# Redesigning a nanobody against a Streptomyces PqqD family chaperone

The target is a lasso peptide biosynthesis PqqD family chaperone from Streptomyces.

Target sequence: MPLSVSLAPDITSTRTPGGMILLNTRTGRYWQLNETGALILEHLLAGGSCTSAVAELRIRHPEAADRVEADTKALLSSLKSAKLVTS

Starting nanobody, numbered sequentially like the target: EVQLVESGGGLVQPGGSLRLSCAASGRTSSIYSMAWFRQAPGQEREFVAGIILAFGFSLYADSVRGRFTNSRDNSKNTLYLQMNSLRAEDTAVYYCAASPKRSPDIYEEPSEYDYWGQGTLVTVSS

Folding the sequences together gives this model.
């Protein structure tokens, strides 16, 4: 059970009006997240858990409540696979 | 049983902008990820940009970095590609592709995508 999530070395995040940009400052490569993805990542970076991120997203998006847990876990997997975060 | 239709191609001068649309229909709830590819004459299809739809996780090819942006209109099941600062080497037929595979990776290989549109021609020429 991961206890914390951090941005990987050389990765910065910048909030945008509808989401977030993750930049690798060494390579210049970047990724984007929409608002949902940004909220998940911000929650995890602040020390929250996947469980608490899911709870918050269910409040914000009750129409997607049955997908939120799977989507949150999938996002974390994608961020780790792209080497954007460590835990 | 997913259909993809691209639109928005055309002739544009270098330095100009264009926005492509990819309208999805059919079993659109089964789509996990989408991508744009392009193919210039005599070349293989080249990855341009990809997105995992649920959280908007997007990746761009180095050749278009900083110039092209994915966006999505959930209410219309439409993926957009905003293309700015266009160059002659951006001339190609642009294809929209989609995959139902739930994967942590954004695939850059055409063979990883199940559904394809017909393409829309973008010509950058003075």
């Amino acid at each position: 059970m991961p206890l914390s999530v951090s941005l990987a070395p050389d990765i910065t995040s910048t909030r945008t009006p509808g989401g977030m940009i993750l930049l690798n400052t060494r390579t210049g490569r970047y990724w984007q997240l929409n608002e949902t993805g940004a909220l998940i990542l911000e929650h995890l970076l602040a020390g929250g858990s996947c469980t608490s991120a899911v709870a918050e997203l269910r409040i914000r998006h009750p129409e997607a409540a049955d997908r939120v847990e799977a989507d949150t876990k999938a996002l974390l997997s994608s961020l780790k696979s792209a080497k954007l975060v460590t835990s | 049983e997913v259909q993809l239709v691209e639109s928005g191609g055309g002739l544009v001068q270098p330095g100009g902008s264009l926005r492509l649309s990819c309208a999805a229909s059919g079993r659109t709830s089964s789509i996990y990820s989408m991508a744009w590819f392009r193919q210039a004459p005599g070349q293989e299809r080249e990855f341009v940009a990809g997105i995992i739809l649920a959280f908007g996780f997007s990746l761009y090819a180095d050749s278009v970095r900083g110039r092209f942006t994915n966006s999505r209109d959930n209410s219309k099941n439409t993926l957009y590609l905003q293309m700015n600062s266009l160059r002659a080497e951006d001339t190609a037929v642009y294809y929209c592709a989609a995959s139902p595979k739930r994967s942590p990776d954004i695939y850059e290989e055409p063979s990883e995508y199940d559904y394809w549109g017909q393409g829309t021609l973008v010509t950058v020429s003075s």

All structures and binding effects here are computed rather than measured.

## CDR2 and the target's strand

The binder's S58, in CDR2, makes a backbone-to-backbone hydrogen bond with Q32 on a target strand. Should S58→D be avoided? Yes, predicted binding drops. Aspartate keeps the bond and leans against Q32, and the binder's A54 gains a backbone hydrogen bond to the target's N34. These contacts don't explain the loss, though a charge may be costly to shield from water here.

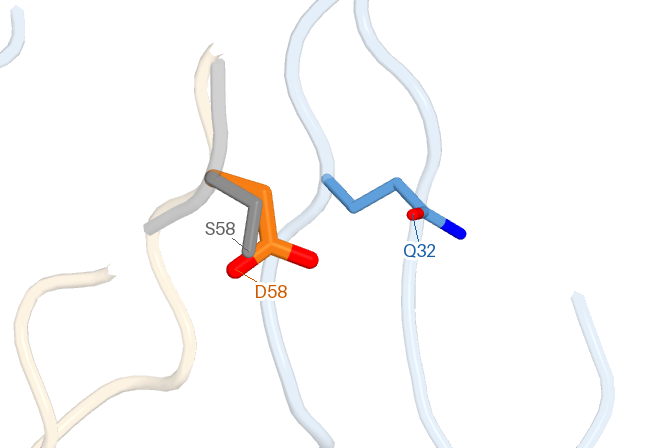
S58→D beside Q32, with the old side chain in gray, the new one in orange and target residues in blue. Each close-up shows one of several predicted models, with close polar atoms joined by dashes; some don't hold up in repeat predictions, and the text doesn't count them.

With serine still holding that backbone bond, is S58→L a good idea or a bad one? A bad one: computed binding falls. Leucine preserves the bond and rests against the target's Q32, but the binder's Y60 stops packing there. Since a charged and a greasy replacement both lose, extra bulk may be the shared problem.

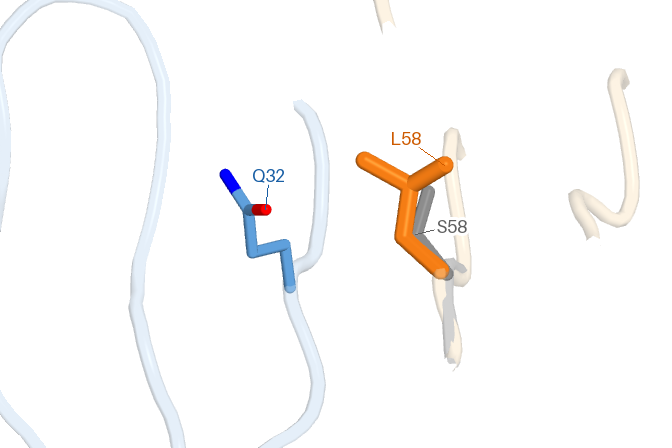
S58→L next to the target's Q32.

## CDR3 and the helical face

The binder's P104 lies against the target's helical S77 and S81, and its backbone hydrogen-bonds to S78. If the baseline, the best design so far, acquires P104→F, which way does binding move? Sharply downward, the prediction says. Phenylalanine keeps the S78 bond and S77 contact but trades S81 for A74. Compact, rigid proline probably fits these small residues better and steadies the loop.

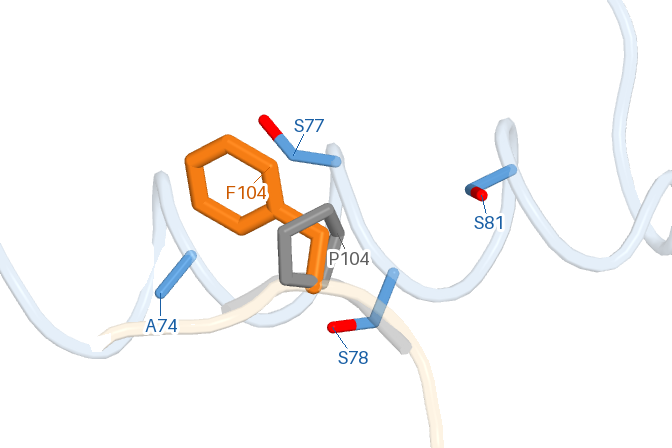
P104→F with the target's A74, S77, S78 and S81.

The binder's Y107, also in CDR3, has no lasting contact with the target. Is Y107→E an improvement? Yes, predicted binding rises, and this variant becomes the baseline. Glutamate makes no lasting contact either, so any benefit is presumably indirect, perhaps through charge or loop shape.

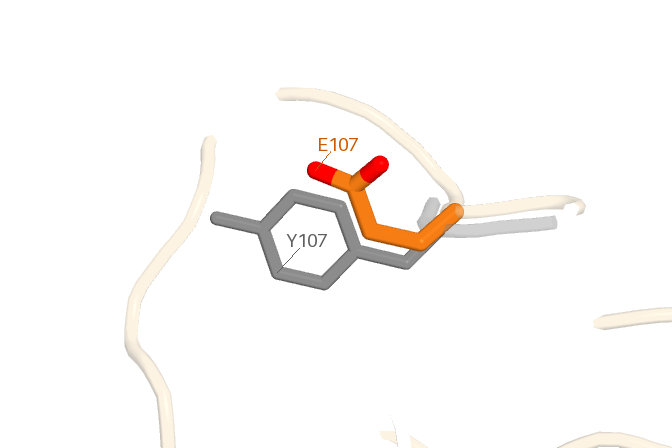
Y107→E, with no target residue near enough to draw.

## CDR2 positions 55 and 58, CDR3 position 103

The binder's F55 bonds backbone to backbone with N34 in a target loop, while its ring touches T36, G37, I40, D71, T72 and L75. Its neighbor S58 pairs with the target's Q32. Does F55→D/S58→N bind more tightly or more loosely? Far more loosely, by prediction, and the model cannot settle on a bound arrangement. A charge near the greasy I40 and L75 could be responsible, as could the larger residue at 58.

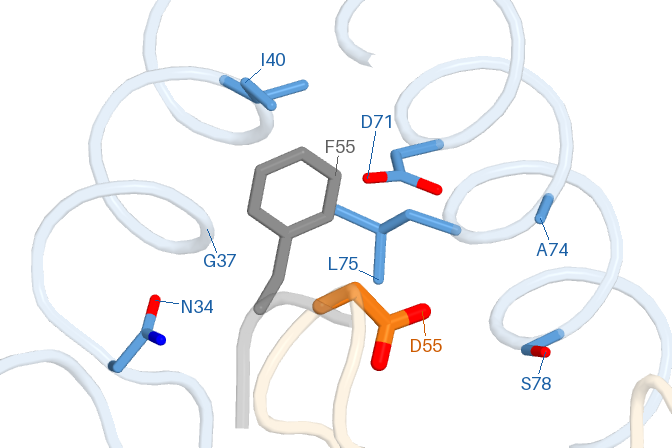
F55→D, laid onto the baseline's pose, with the target's N34, G37, I40, D71 and L75.

In CDR3, the binder's S103 only grazes the target's S78. Should S103→T be avoided? Not necessarily; it is predicted to be neutral, and the baseline stays. Threonine grazes S78 too, so its extra methyl group seems to find little to do.

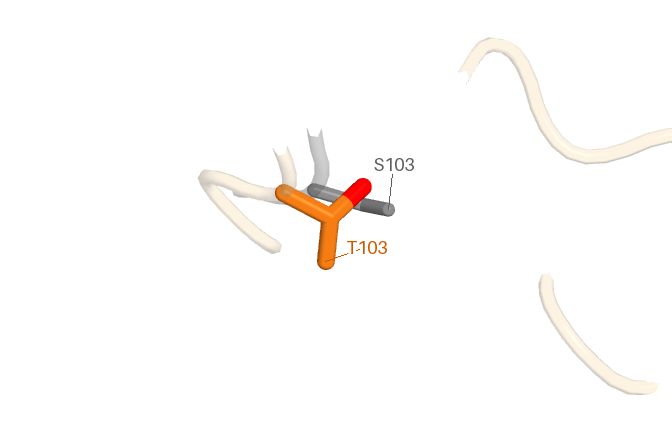
S103→T, with no target residue close enough to show.

Another variant alters both that peripheral serine and F55, whose ring spreads over the target around G37 and L75. Is F55→G/S103→L a good idea or a bad one? A good one: predicted affinity rises, making this the baseline. Glycine gives up the ring's contacts but keeps the backbone bond to N34, while L103 makes no lasting contact. The binder's F57 now reaches the target's L75. Removing one ring may let the other settle in, although this variant cannot divide the credit between its mutations.

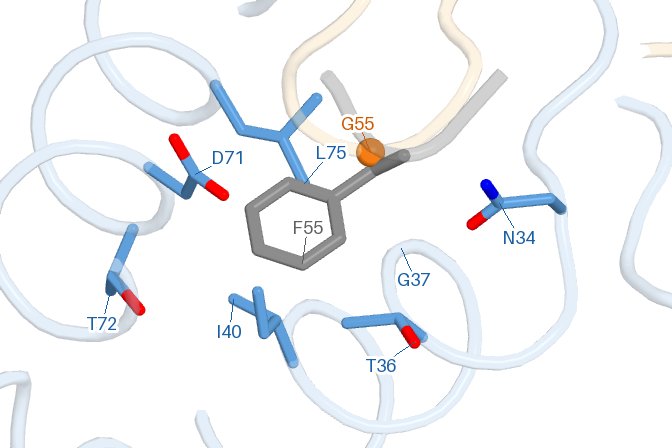
F55→G among the target's N34, T36, G37, I40, D71, T72 and L75.

## The CDR2 turn

The binder's G56 brushes the target's Q32, L33 and N34, close to where S58 pairs with the strand. Where would G56→S/S58→Y send binding? Most likely far downward, with no reliable complex predicted. Both mutations add bulk where the backbones approach each other, so either could obstruct the pairing.

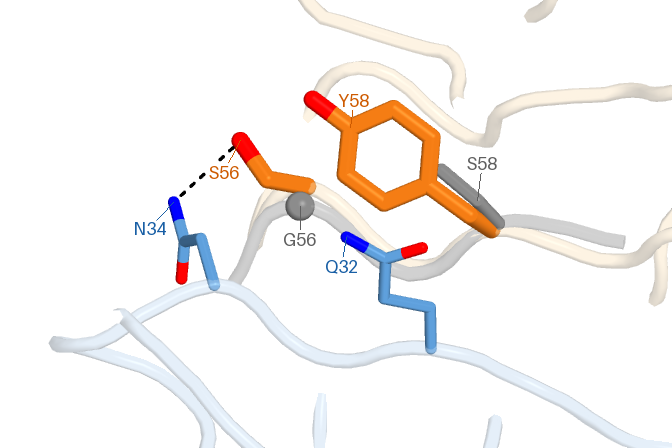
G56→S/S58→Y near the target's Q32 and N34.

The binder's G55 and S58 hold the target's N34 and Q32 through their backbones. Is G55→H/S58→L an improvement? No, it is a large step backward in the prediction, and the docking becomes uncertain. Leucine at 58 already lost on its own, and histidine may add to the crowding.

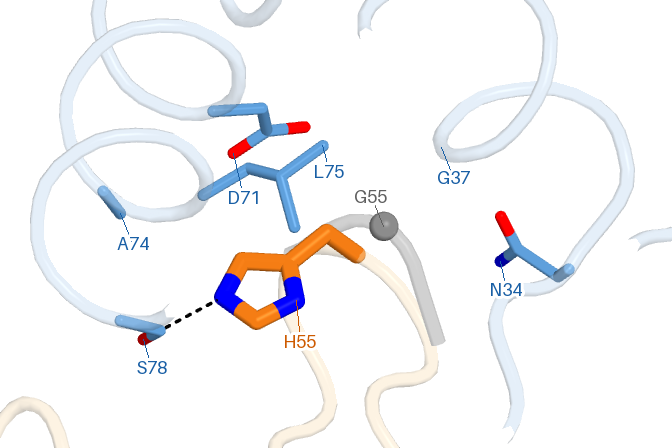
G55→H with the target's N34, G37, D71, A74, L75 and S78.

At those same two backbone anchors, does G55→F/S58→D bind more tightly or more loosely? Much more loosely, according to the model. Both bonds survive, F55 touches the target's A74 and L75, and D58 adds hydrogen bonds to Q32. The binder's R102 also forms a salt bridge with the target's D71, and its R65 meets R29. However, the binder's F57 loses the target's L75 and L79, and its L59 loses R29. The new polar contacts apparently cannot make up for disturbed packing.

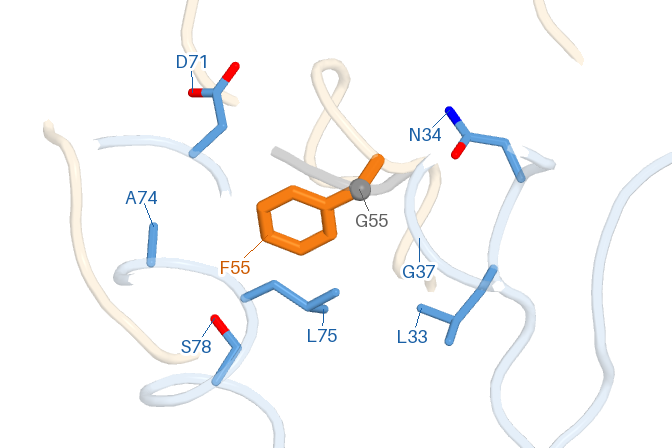
G55→F beside the target's L33, N34, G37, D71, A74 and L75.

## CDR3 near S81

The binder's P100 makes no lasting target contact, while its D105 hydrogen-bonds to the target's S81. Should P100→V/D105→E be avoided? No, the pair boosts predicted binding and is carried forward. V100 stays clear of the target, and E105 keeps the S81 bond. Glutamate's longer reach or a loop freed from a proline might help, but the contacts don't show which.

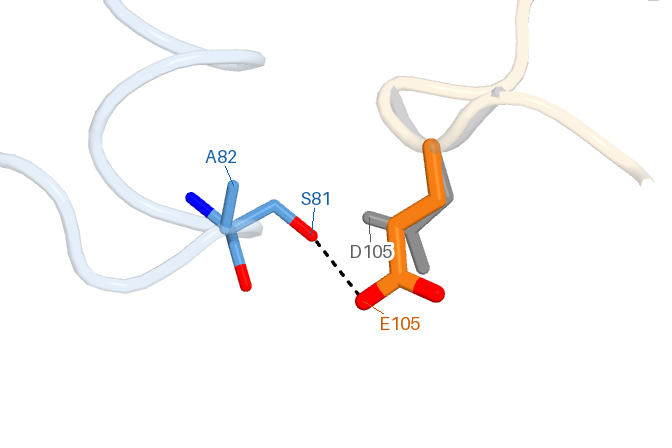
D105→E with the target's S81 and A82.

## CDR2 against the helices

The binder's A54 rests against the target's D71. Is A54→P a good idea or a bad one? Neither, really: computed binding holds steady, so alanine stays. Proline touches both D71 and A74, and the binder's E105 sits more snugly against the target's S81. This edge seems to accommodate the small ring without rewarding it.

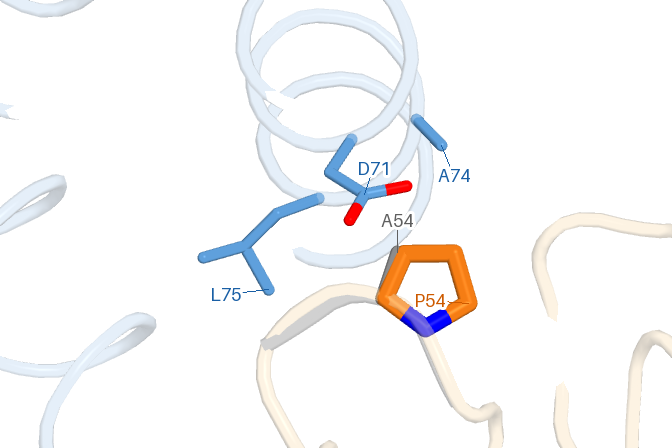
A54→P near the target's D71, A74 and L75.

The binder's G55 contributes just its backbone bond to the target's N34. If the baseline takes G55→F alone, which way does binding move? Steeply down, in the prediction. The bond remains and the ring touches the target's D71 and L75, but the binder's F57 again loses L75. This isolates the value of glycine in the current design, and suggests that the two rings compete for the same leucine.

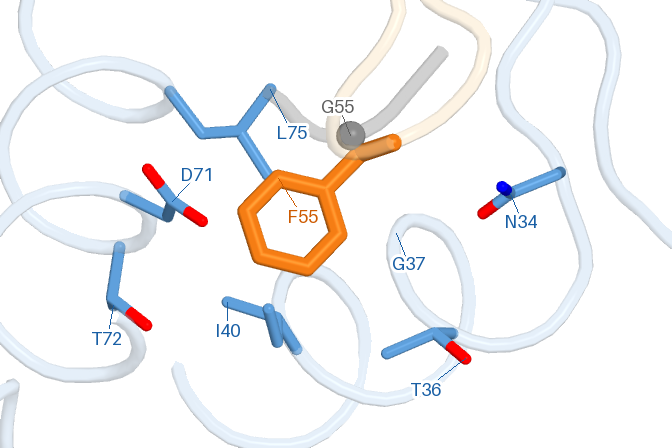
G55→F among the target's N34, T36, G37, I40, D71, T72 and L75.

## The hydrophobic patch and its surroundings

The binder's F57 nestles among the target's W31, L33, L75, S78, L79 and L84, and its E108 forms a salt bridge with the target's R29. Is F57→M/E108→T an improvement? No, predicted binding is far weaker, and no dependable complex emerges. Flexible methionine may fill the patch less well than a flat ring, and threonine cannot form a salt bridge. Either loss could be decisive.

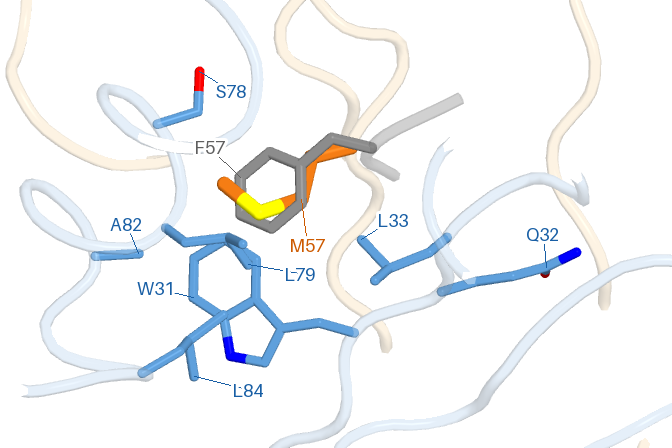
F57→M with the target's W31, L33, S78, L79, A82 and L84.

The binder's I52 lightly touches the target's S78, and its G55 holds N34. Does I52→V/G55→S bind more tightly or more loosely? Far more loosely, the model predicts. V52 loses touch with the target, while S55 keeps the N34 bond and meets L75. The binder's A54 gains a bond to N34, and its R102 bridges to the target's D71 but approaches the like-charged R67. Meanwhile, the binder's L59 leaves R29 and W31, and its P104 leaves S81. These small mutations seem to shift the whole fit.

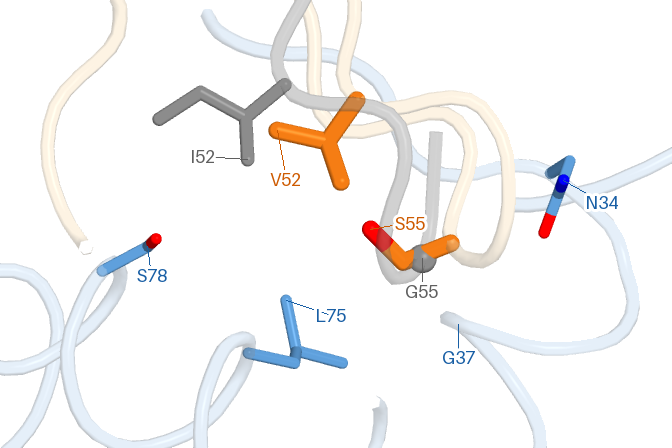
I52→V/G55→S with the target's N34, G37, L75 and S78.

In CDR1, the binder's Y32 skims the target's A74 and S78, while in CDR2 its S58 pairs with the target's Q32. Should Y32→I/S58→E be avoided? Yes, predicted binding plunges, and the model finds no convincing placement. That fits the other losses at 58, though removing the tyrosine may also matter.

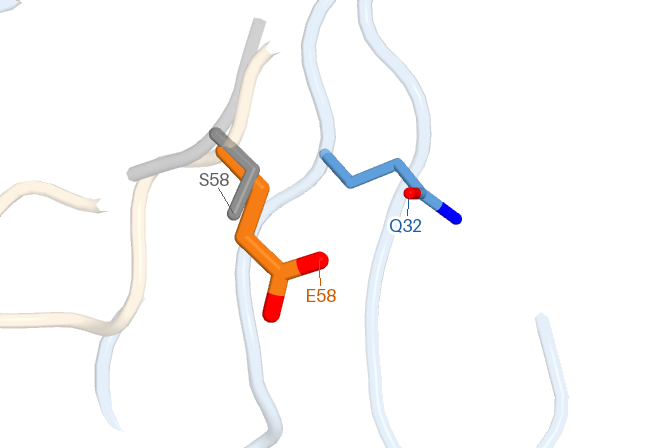
S58→E beside the target's Q32.

The binder's G55 bonds to the target's N34, and its G56 just brushes Q32 through N34. Is G55→M/G56→A a good idea or a bad one? A bad one, with a large predicted drop. M55 keeps the bond and touches the target's T36, G37, I40, D71 and L75, while A56 presses against N34. The added contacts don't explain the loss, but the turn may need backbone angles that glycine adopts most easily.

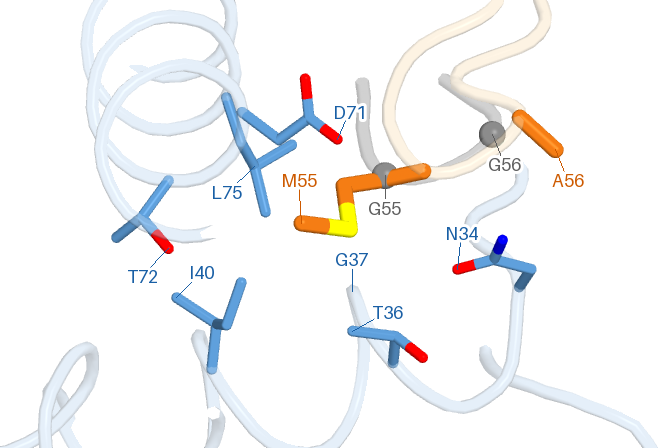
G55→M/G56→A with the target's N34, T36, G37, I40, D71 and L75.

The binder's F57 fills the patch between the target's W31 and L79, and its E105 hydrogen-bonds to S81. Where would F57→I/E105→H move binding? Downward, most likely. Isoleucine keeps W31, L33, L75 and S78 but misses L79 and L84, and histidine only grazes S81. The binder's Y60 gains a backbone bond with the target's Y30, but its G55 loses the N34 bond and its A54 leaves D71. A less well filled patch and lost hydrogen bonds could both contribute.

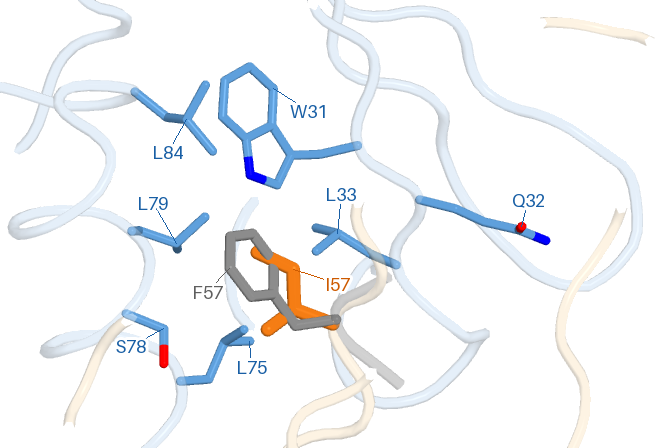
F57→I among the target's W31, L33, L75, S78, L79 and L84.

## What this target wants from a binder

The best design carries F55→G/P100→V/S103→L/D105→E/Y107→E. It is predicted to bind far better than the start, with a confidently modelled interface.

Final sequence: EVQLVESGGGLVQPGGSLRLSCAASGRTSSIYSMAWFRQAPGQEREFVAGIILAGGFSLYADSVRGRFTNSRDNSKNTLYLQMNSLRAEDTAVYYCAASVKRLPEIEEEPSEYDYWGQGTLVTVSS

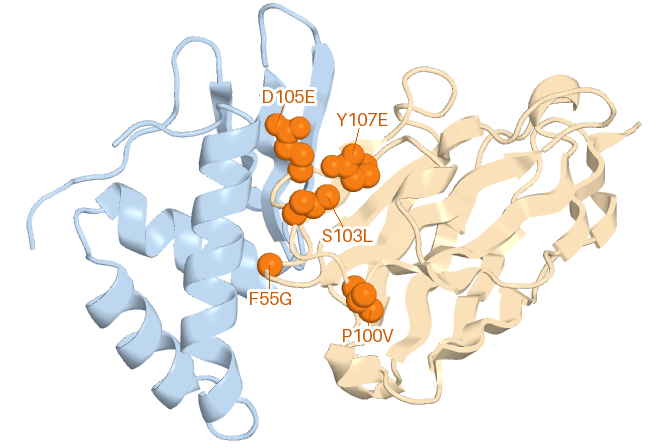
The final complex, with the target in pale blue, the binder in pale orange and side chains that differ from the start as orange spheres.

The predictions favor a CDR2 that lies close along the target, with backbone bonds from the binder's G55 to N34 and from its S58 to Q32. They favor glycine at 55 and a small serine at 58, and no variant that replaces G56 improves on it. F57 supplies the aromatic ring for the patch formed by the target's W31, L33, L75, L79 and L84, although it is only ever replaced alongside another mutation.

Along the strand, the binder's hydrophobic L59 covers the target's R29 and W31. Its framework residues Y60, R65 and G66 hydrogen-bond to the target's Q32, G28 and Y30, respectively, though none of these four is varied. In CDR3, the predictions favor compact P104 against the target's S77 to S81. The best design also has acidic side chains at 105 for the target's S81, at 108 for its R29, and at 107 away from direct contact.

The models argue against bulk at 55, 58 and 104, and against extra contacts that come at the expense of F57's fit.